Interviewer: What surface of the target does this binder cover?

Designer: The target is an anti-anti-sigma factor from Pseudomonas. The binder, an antibody Fv, covers a patch of strands and loops, parts of the neighboring helices and the C-terminal tail. All the structures and outcomes here are computed predictions about that interface, and none is measured.

Interviewer: The target sequence is: MSTQAHLGEKVPGVMTLSGLLDHQTTVSLRQEGQRYIQQSSTDVIVIDCAGVERSNSAGLSLLLSFQRDVLQAGKKLEVWNLPADMKQIASVSGLLDILPLSH

The starting design is: VH: QVQLVQSGAEVKKPGASVKVSCKASGYTFTDYFIHWVRQAPGQGLEWMGRILTAGGAKKYAPRLQDRVTMTRDTSTSTVYMELSSLRSEDTAVYYCAREALISKDGLWGMDYWGQGTTVTVSS VL: DVVMTQSPLSLPVTLGQPASISCKSSQSLQISPNANYLNWFQQRPGQSPRRLIYKASNLDSGVPDRFSGSGSGTDFTLKISRVEAEDVGVYYCMQDLYFPYTFGQGTRLEIK

Modelled complex:
């Protein structure tokens, strides 16, 4: 049985990701996250990855898609607690510096 | 060296429009938002809006959105702010300011400002 | 719109003495214990604004360490530990969490 991935809200403006991020689990999160980004009342959207247990390249692609969604909504993005496996994938892909990493 | 150089002072009559330019140099233009902030004589600062220079996405302050238009020209690294239907209360110094798209150790926010452009609206 | 209220609006200070400026917001600017979306700007006479502090307490590059910011939620403070002549100007707080961005009224710092 595959572990699920979840998108939630910690406080207004903070969208949480949790679980295992792969090609199957990220499909439903794409639309849900896009809707959250559009509807949020804050100008800053935070994606908090503290709950992500593991990720492959699909998880990184999801974050990059959310970055585009935030910029298209005319808002700002921060990414907190980027997991080590996502950092590794971003690093070997030459993409580490294009994510707005904070915490 | 980063520069944001704005166009010169303007004198306008009520009902006219003004278009202020902000030319960027010394950094990668498409990596930044450009904001516009104005300051009436002896008054505080008012945020007018911003434009994403890469894709042109815009966000305007609600009380100005019917009169303000922001555009950019990536070939000349220039942002324009046009304010229409001018009134005497639009007399102000207009500033452009950049903000990085990608945060590195808290680089979010308006870190470099142009020199300002005085717009005077008088009958 | 989030209302930003500064006090005092005029602040005469003796050289070498501390100065403190308060900024209050009509809504919380705090997303987490370490993330408060409040900025401080300095505008020297005849000059463009310059950012001093971002996210309430982080000193911008090139800003002297006599400047510091503190506070959270709705109450924020800018402090200058020892005022120098070059510190004359108007200081603004600004929130950048909610659309549209809004500034305080400004605090004019002058040397006695």
């Amino acid at each position: 049985m595959s572990t699920q991935a979840h998108l939630g809200e910690k406080v207004p403006g903070v969208m949480t990701l949790s679980g295992l991020l792969d090609h199957q689990t990220t499909v439903s999160l794409r639309q849900e996250g896009q809707r959250y980004i559009q509807q949020s009342s804050t100008d800053v959207i935070v994606i908090d990855c503290a709950g992500v247990e593991r990720s492959n390249s699909a998880g990184l692609s999801l974050l990059l898609s959310f970055q585009r969604d935030v910029l298209q909504a005319g808002k700002k993005l921060e990414v907190w607690n980027l997991p080590a496996d996502m950092k590794q994938i971003a690093s070997v892909s030459g993409l580490l510096d294009i994510l707005p990493l904070s915490h | 060296q980063v520069q944001l150089v704005q166009s010169g002072a303007e004198v306008k009559k009520p009902g006219a429009s003004v278009k202020v330019s902000c030319k960027a140099s010394g950094y990668t233009f498409t990596d930044y938002f450009i904001h516009w902030v104005r300051q009436a004589p002896g008054q505080g600062l008012e945020w007018m809006g911003r434009i994403l220079t890469a894709g042109g996405a815009k966000k305007y302050a609600p009380r100005l959105q019917d009169r303000v238009t922001m555009t950019r020209d990536t070939s000349t690294s220039t942002v324009y702010m046009e304010l229409s239907s001018l009134r005497s209360e639009d007399t102000a110094v207009y500033y452009c300011a950049r903000e990085a798209l990608i945060s590195k150790d808290g680089l979010w926010g308006m870190d470099y400002w142009g020199q300002g452009t005085t717009v005077t609206v008088s009958s | 719109d989030v209302v930003m209220t500064q006090s005092p609006l005029s602040l005469p200070v003796t050289l070498g003495q501390p100065a403190s400026i308060s900024c209050k917001s009509s809504q919380s600017l705090q997303i987490s214990p370490n993330a408060n979306y409040l900025n401080w700007f300095q505008q020297r006479p005849g000059q463009s604004p310059r950012r001093l502090i971002y996210k309430a307490s982080n000193l911008d590059s090139g800003v002297p360490d006599r400047f510091s910011g503190s506070g959270s939620g709705t109450d924020f403070t800018l402090k200058i530990s020892r005022v120098e002549a070059e510190d004359v100007g108007v200081y603004y707080c600004m929130q950048d969490l909610y659309f549209p961005y809004t500034f305080g009224q400004g605090t004019r710092l002058e040397i006695k």

How do we tell the residues apart?

Designer: H: marks the binder's heavy chain, L: marks its light chain, and target residues have no prefix. Numbering runs sequentially along each chain rather than following an antibody scheme. Each trial is compared with the baseline, the best design so far.

Interviewer: The first trial is L:F99L, in CDR-L3. What happens?

Designer: Predicted binding is stronger, so this becomes the baseline. Phenylalanine only grazes target D43, whereas leucine settles against it, perhaps because the smaller side chain fits this loop better. Meanwhile, H:K59 trades its salt bridge with D43 for a hydrogen bond to the backbone of A73.

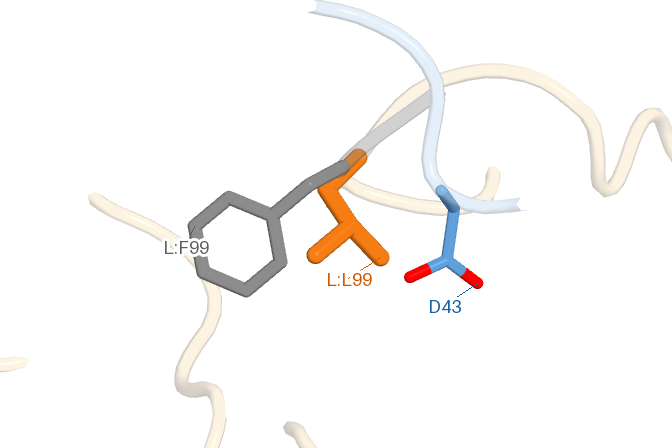
L:F99L beside D43, with the old side chain in gray, the new one in orange and the target in blue. In every panel, a dashed line is a polar contact in that particular model; the description keeps to bonds found in a majority of the models.

Interviewer: What about H:R50L, in CDR-H2?

Designer: It underperforms in silico, and arginine stays. Arginine forms a salt bridge with D43 and a hydrogen bond to the G74 backbone. Leucine can supply neither and merely brushes G74, which probably explains the loss. Packing shifts elsewhere too, with H:K59 leaving G74 and L:A35 leaving W80.

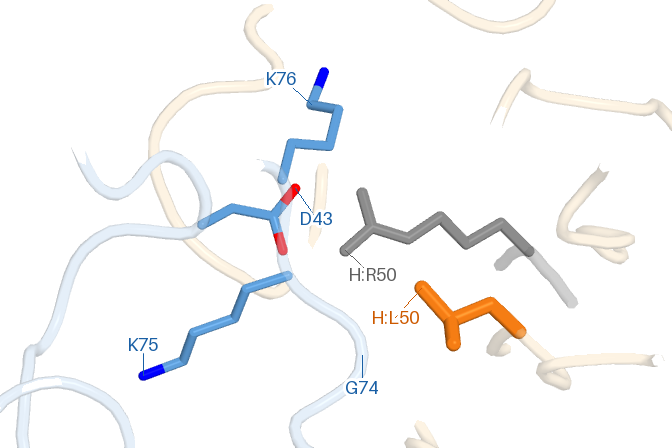
H:R50L with target D43, G74, K75 and K76.

Interviewer: How does L:Y101H fare in CDR-L3?

Designer: Predicted binding is about the same, so the baseline stands. Tyrosine rests against D43 and hydrogen bonds to both D43 and K76. Histidine keeps only the bond to D43, suggesting that the other contacts are dispensable in this setting.

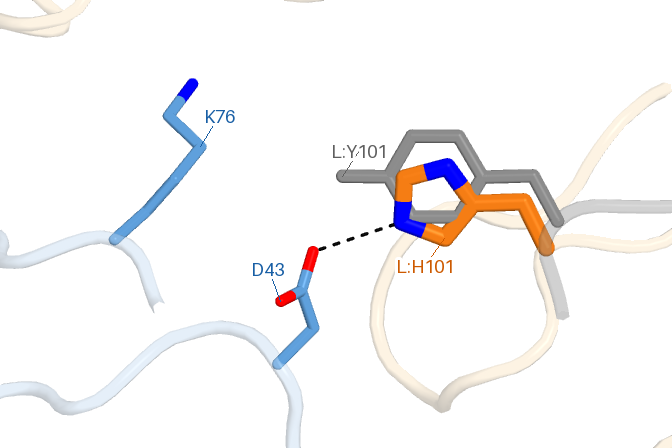
L:Y101H with target D43 and K76.

Interviewer: And L:Y37F, in CDR-L1?

Designer: The predicted effect is negative, and the mutation is dropped. Tyrosine lies against V44 and E78 and hydrogen bonds to E78. Phenylalanine, lacking the hydroxyl, keeps the V44 contact but loses hold of E78, the likely cost on this baseline.

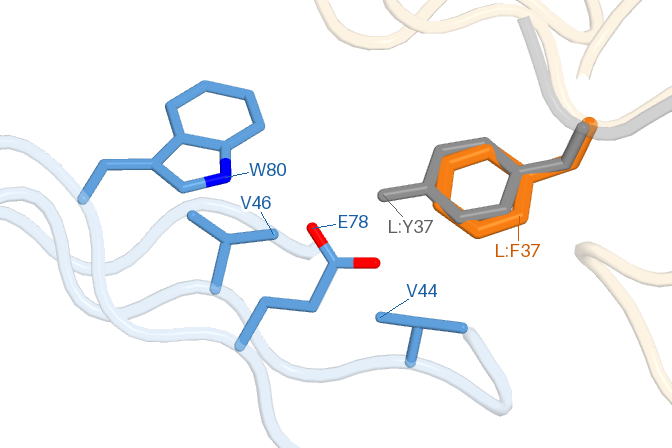
L:Y37F among target V44, V46, E78 and W80.

Interviewer: What does H:L52N do in CDR-H2?

Designer: It outperforms the baseline in silico and is carried forward. Leucine sits against target L71, while asparagine hardly reaches it, and H:L101 loses its L71 contact too. The gains appear in CDR-H3: the H:D105 backbone hydrogen bonds to the backbone of target L101, the H:G106 backbone to S102, and H:W108 to E78. The benefit may therefore be indirect, with a smaller, polar residue letting that loop settle against the target's tail.

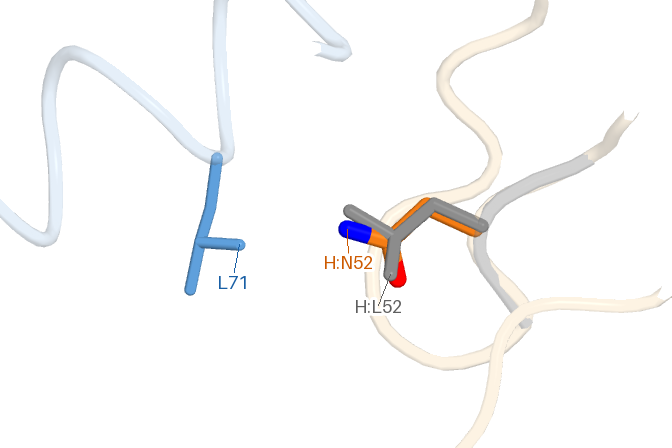
H:L52N beside target L71.

Interviewer: In the same loop, what comes of H:A57V?

Designer: The predicted effect is positive, and valine joins the baseline. Like alanine, it only skims L71, Q72 and G74, so the local contacts don't explain the result. Across the interface, L:I31 gains packing against V46, which could reflect a small shift in how the antibody sits.

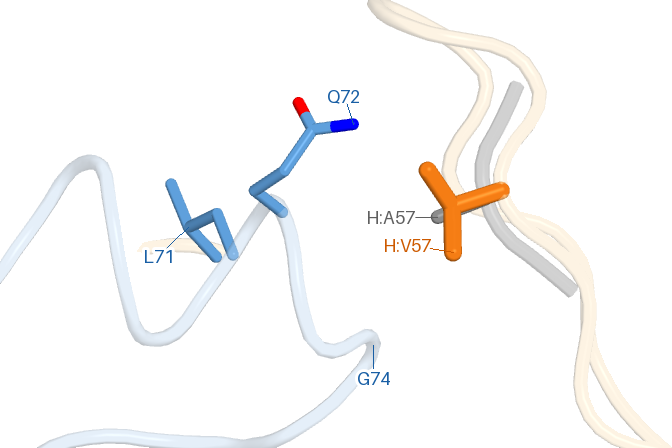
H:A57V near target L71, Q72 and G74.

Interviewer: Back in CDR-L3, how does L:Y101R compare?

Designer: Predicted binding is weaker, so tyrosine remains. Arginine replaces the hydrogen bonds to D43 and K76 with a salt bridge to D43, but brings its positive charge close to K76. Repulsion may outweigh the new pairing, a hazard wherever opposite target charges sit together. CDR-H3 also loses contacts with target D97 and L101.

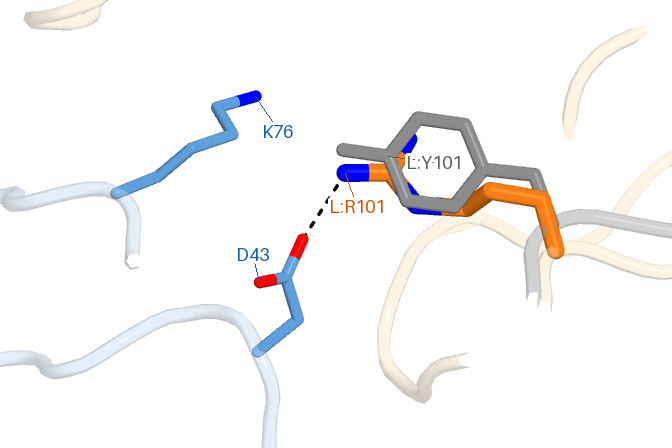
L:Y101R with target D43 and K76.

Interviewer: L:Y37F comes up again, now on the updated baseline. What is the result?

Designer: This time the predicted effect is neutral, and the baseline keeps tyrosine. As before, phenylalanine holds V44 and gives up the packing and hydrogen bond with E78. Possibly the bond that H:W108 now makes to E78 softens that loss. The same mutation can fare differently as the rest of a design changes.

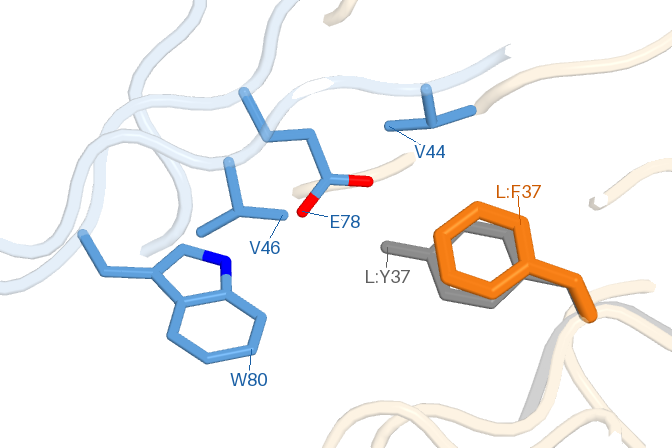
L:Y37F with target V44, V46, E78 and W80.

Interviewer: What happens with H:E99Y, in CDR-H3?

Designer: Predicted binding is far weaker, and glutamate stays. It lies against K76 and forms a salt bridge with it. Tyrosine still touches K76 and hydrogen bonds to it, but has no negative charge. Contacts appear with Q67 and L71, while the loop's backbone bonds to target L101 and S102 vanish. Both the missing charge and the added bulk probably contribute.

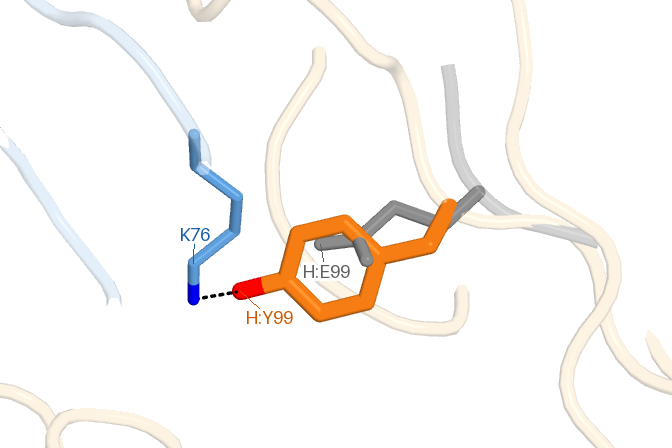
H:E99Y beside target K76.

Interviewer: And L:Y98F, in CDR-L3?

Designer: It roughly matches the baseline in silico and is not adopted. Tyrosine leans on S41 and T42, and phenylalanine on T42 alone. The hydroxyl and the S41 contact seem to add little.

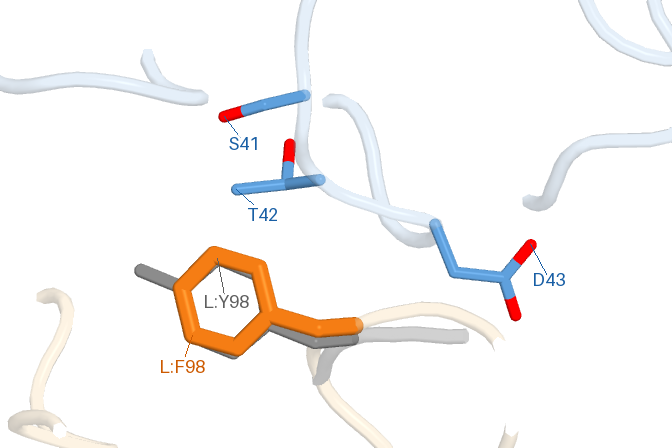
L:Y98F along target S41, T42 and D43.

Interviewer: Next door, what does L:L97N do?

Designer: The predicted effect is negative, so leucine is retained. The backbone hydrogen bond with D43 survives, but the packing against T42 goes, and L:I31 comes away from V14 and V46. Leucine's nonpolar bulk may help seat both light-chain loops in a way that a polar amide cannot.

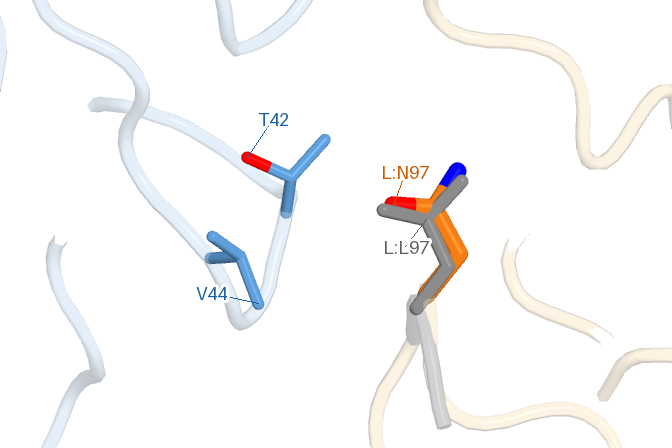
L:L97N near target T42 and V44.

Interviewer: How about L:Y37T, in CDR-L1?

Designer: This mutation underperforms in silico and is set aside. Tyrosine reaches V44 and E78, whereas the short threonine makes no lasting target contact. L:D96 gains a salt bridge with K76, but H:G106 loses S102 and L:I31 loses V46. Since phenylalanine is tolerated on this same baseline, the ring's reach to V44 appears to matter.

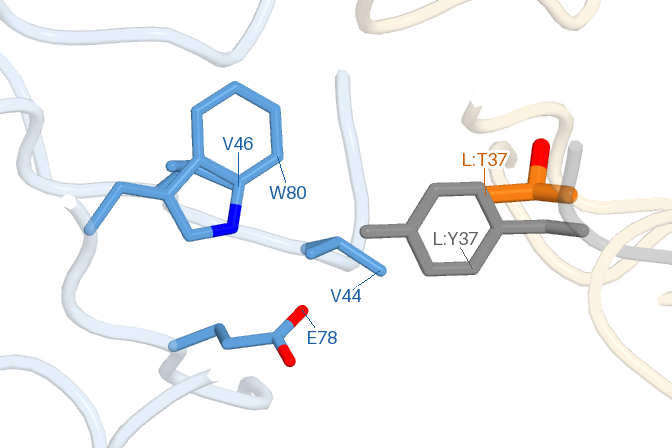
L:Y37T with target V44, V46, E78 and W80.

Interviewer: Returning to CDR-H2, what follows from H:N52D?

Designer: Predicted binding is essentially unchanged, and asparagine stays. Both residues have only glancing contact with L71. H:V57 now meets G74 and H:D105 engages target H103, without a clear benefit. This fits the idea that a small polar residue suits the position, charged or not.

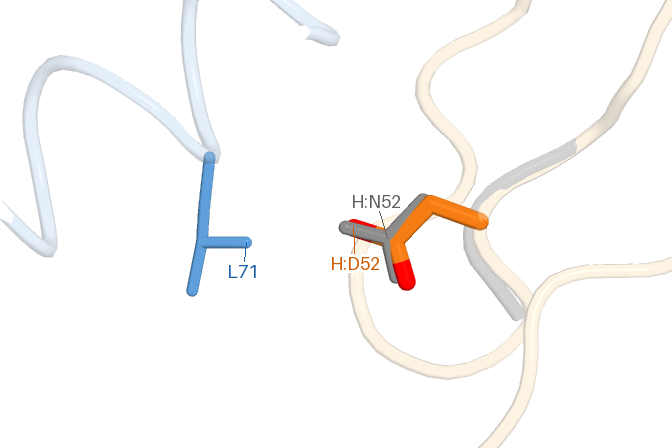
H:N52D beside target L71.

Interviewer: What is the effect of H:I102D, in CDR-H3?

Designer: It weakens predicted binding, so the baseline holds. Isoleucine nestles against the nonpolar I98 and P100, while aspartate only brushes those residues and D97. A carboxylate is probably a poor match for a hydrophobic patch beside another acid. The backbone bonds to target L101 and S102 are lost as well.

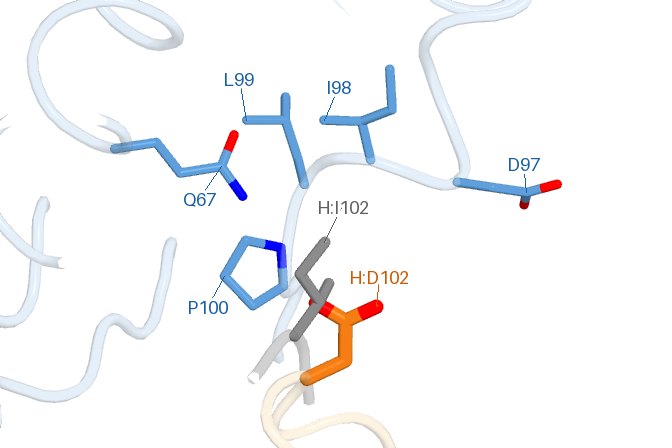
H:I102D with target Q67, D97, I98, L99 and P100.

Interviewer: Further along that loop, what about H:K104R?

Designer: The predicted effect is neutral, leaving lysine in place. Both side chains lie against D97 and hydrogen bond to its backbone. Arginine adds a bond to the backbone of target L99, but either long, positive side chain seems to serve.

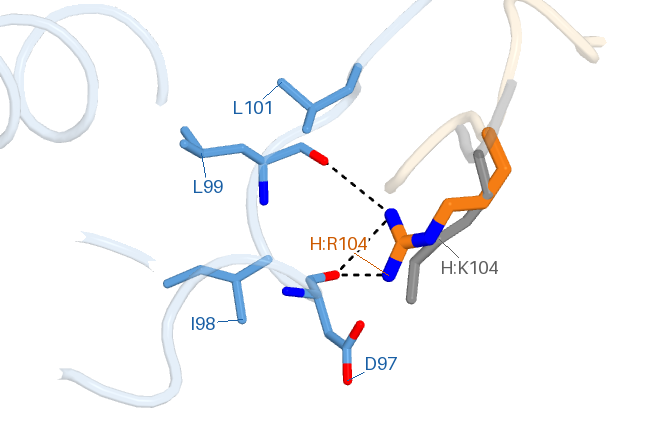
H:K104R near target D97, I98, L99 and L101.

Interviewer: How does H:R50Y do in CDR-H2?

Designer: It underperforms in silico by a wide margin, and arginine is kept. Tyrosine touches D43 and G74 and hydrogen bonds to both, yet the salt bridge is gone. Other contacts rearrange, including lost bonds from H:G106 to S102 and from H:W108 to E78. Leucine and tyrosine both remove the positive charge, which suggests that pairing with D43 matters, even with K76 close by. The rigid ring may add a problem of fit.

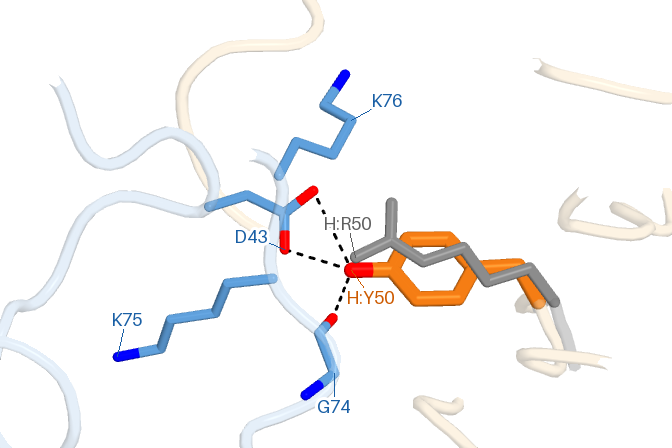
H:R50Y with target D43, G74, K75 and K76.

Interviewer: What does L:Y98K bring to CDR-L3?

Designer: Predicted binding stays about level, and the baseline is unchanged. Like phenylalanine, lysine keeps the T42 contact and lets go of S41. Its hydrocarbon stem may stand in for the ring, so this position looks permissive.

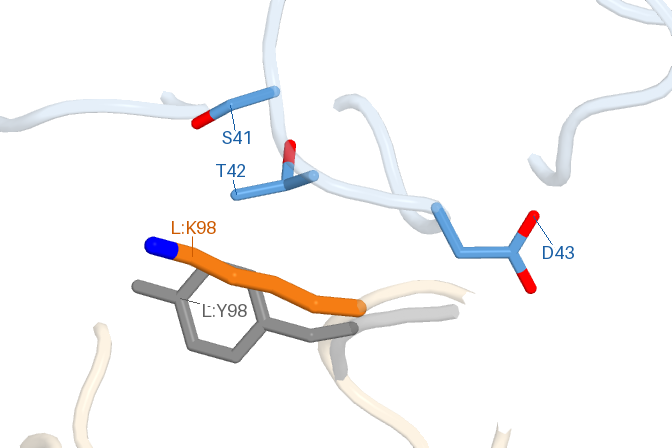
L:Y98K along target S41, T42 and D43.

Interviewer: And H:K104G, in CDR-H3?

Designer: The predicted effect is negative, so lysine remains. Glycine gives up the packing and hydrogen bond at D97 and only grazes target L101. H:D105 and H:G106 lose their bonds to the tail, although L:D96 gains a salt bridge with K76. Removing the side chain likely costs an anchor and makes the loop more flexible.

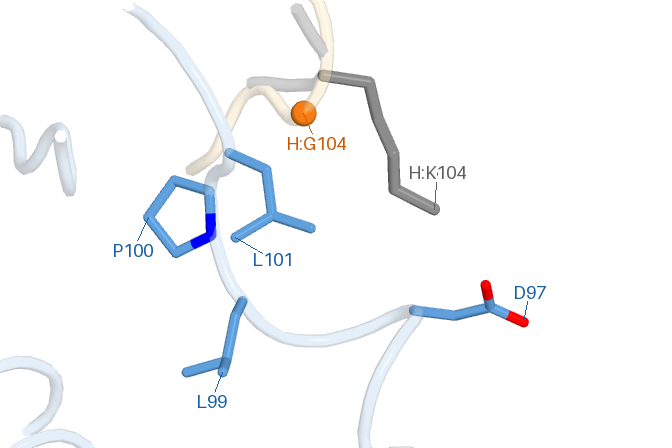
H:K104G near target D97, L99, P100 and L101.

Interviewer: Which design ranks highest overall?

Designer: The one carrying L:F99L, H:L52N and H:A57V, whose predicted binding is far stronger than the starting design's. Its interface is modelled with confidence.

Its sequence is: VH: QVQLVQSGAEVKKPGASVKVSCKASGYTFTDYFIHWVRQAPGQGLEWMGRINTAGGVKKYAPRLQDRVTMTRDTSTSTVYMELSSLRSEDTAVYYCAREALISKDGLWGMDYWGQGTTVTVSS VL: DVVMTQSPLSLPVTLGQPASISCKSSQSLQISPNANYLNWFQQRPGQSPRRLIYKASNLDSGVPDRFSGSGSGTDFTLKISRVEAEDVGVYYCMQDLYLPYTFGQGTRLEIK

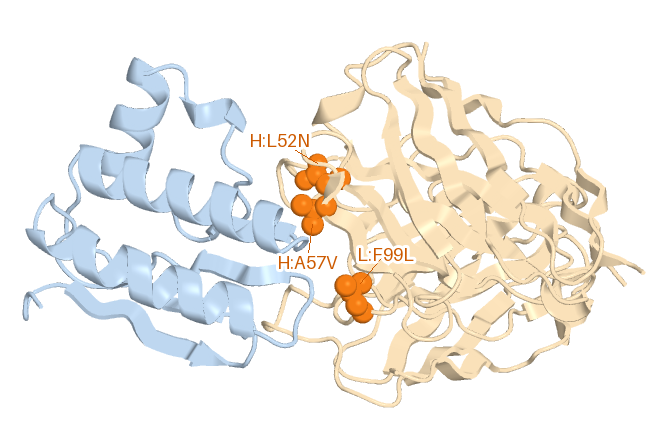
The whole final complex, with the target in pale blue, the binder in pale orange and the side chains that differ from the start as orange spheres.

Interviewer: So what does this target want from a binder?

Designer: The predictions favor well-placed opposite charges, with H:R50 facing D43 and H:E99 facing K76. They favor nonpolar side chains at H:I102, against I98 and P100, and at L:L97, against T42. An aromatic ring suits L:Y37, where tyrosine is the safer choice because its hydroxyl can reach E78. A long, positive side chain suits H:K104, next to the backbone bonds that hold the target's tail.

Around those anchors, they prefer leucine to phenylalanine at L:99, asparagine or aspartate to leucine at H:52, and valine to alanine at H:57. L:Y98 tolerates phenylalanine or lysine, and L:Y101 tolerates histidine.

They disfavor polar replacements at the nonpolar anchors, cutting L:Y37 or H:K104 down to a small residue, and placing arginine at L:101, close to K76. Most of all, they disfavor trading the salt bridge at H:R50 or H:E99 for a tyrosine, even one that still hydrogen bonds to the same partner.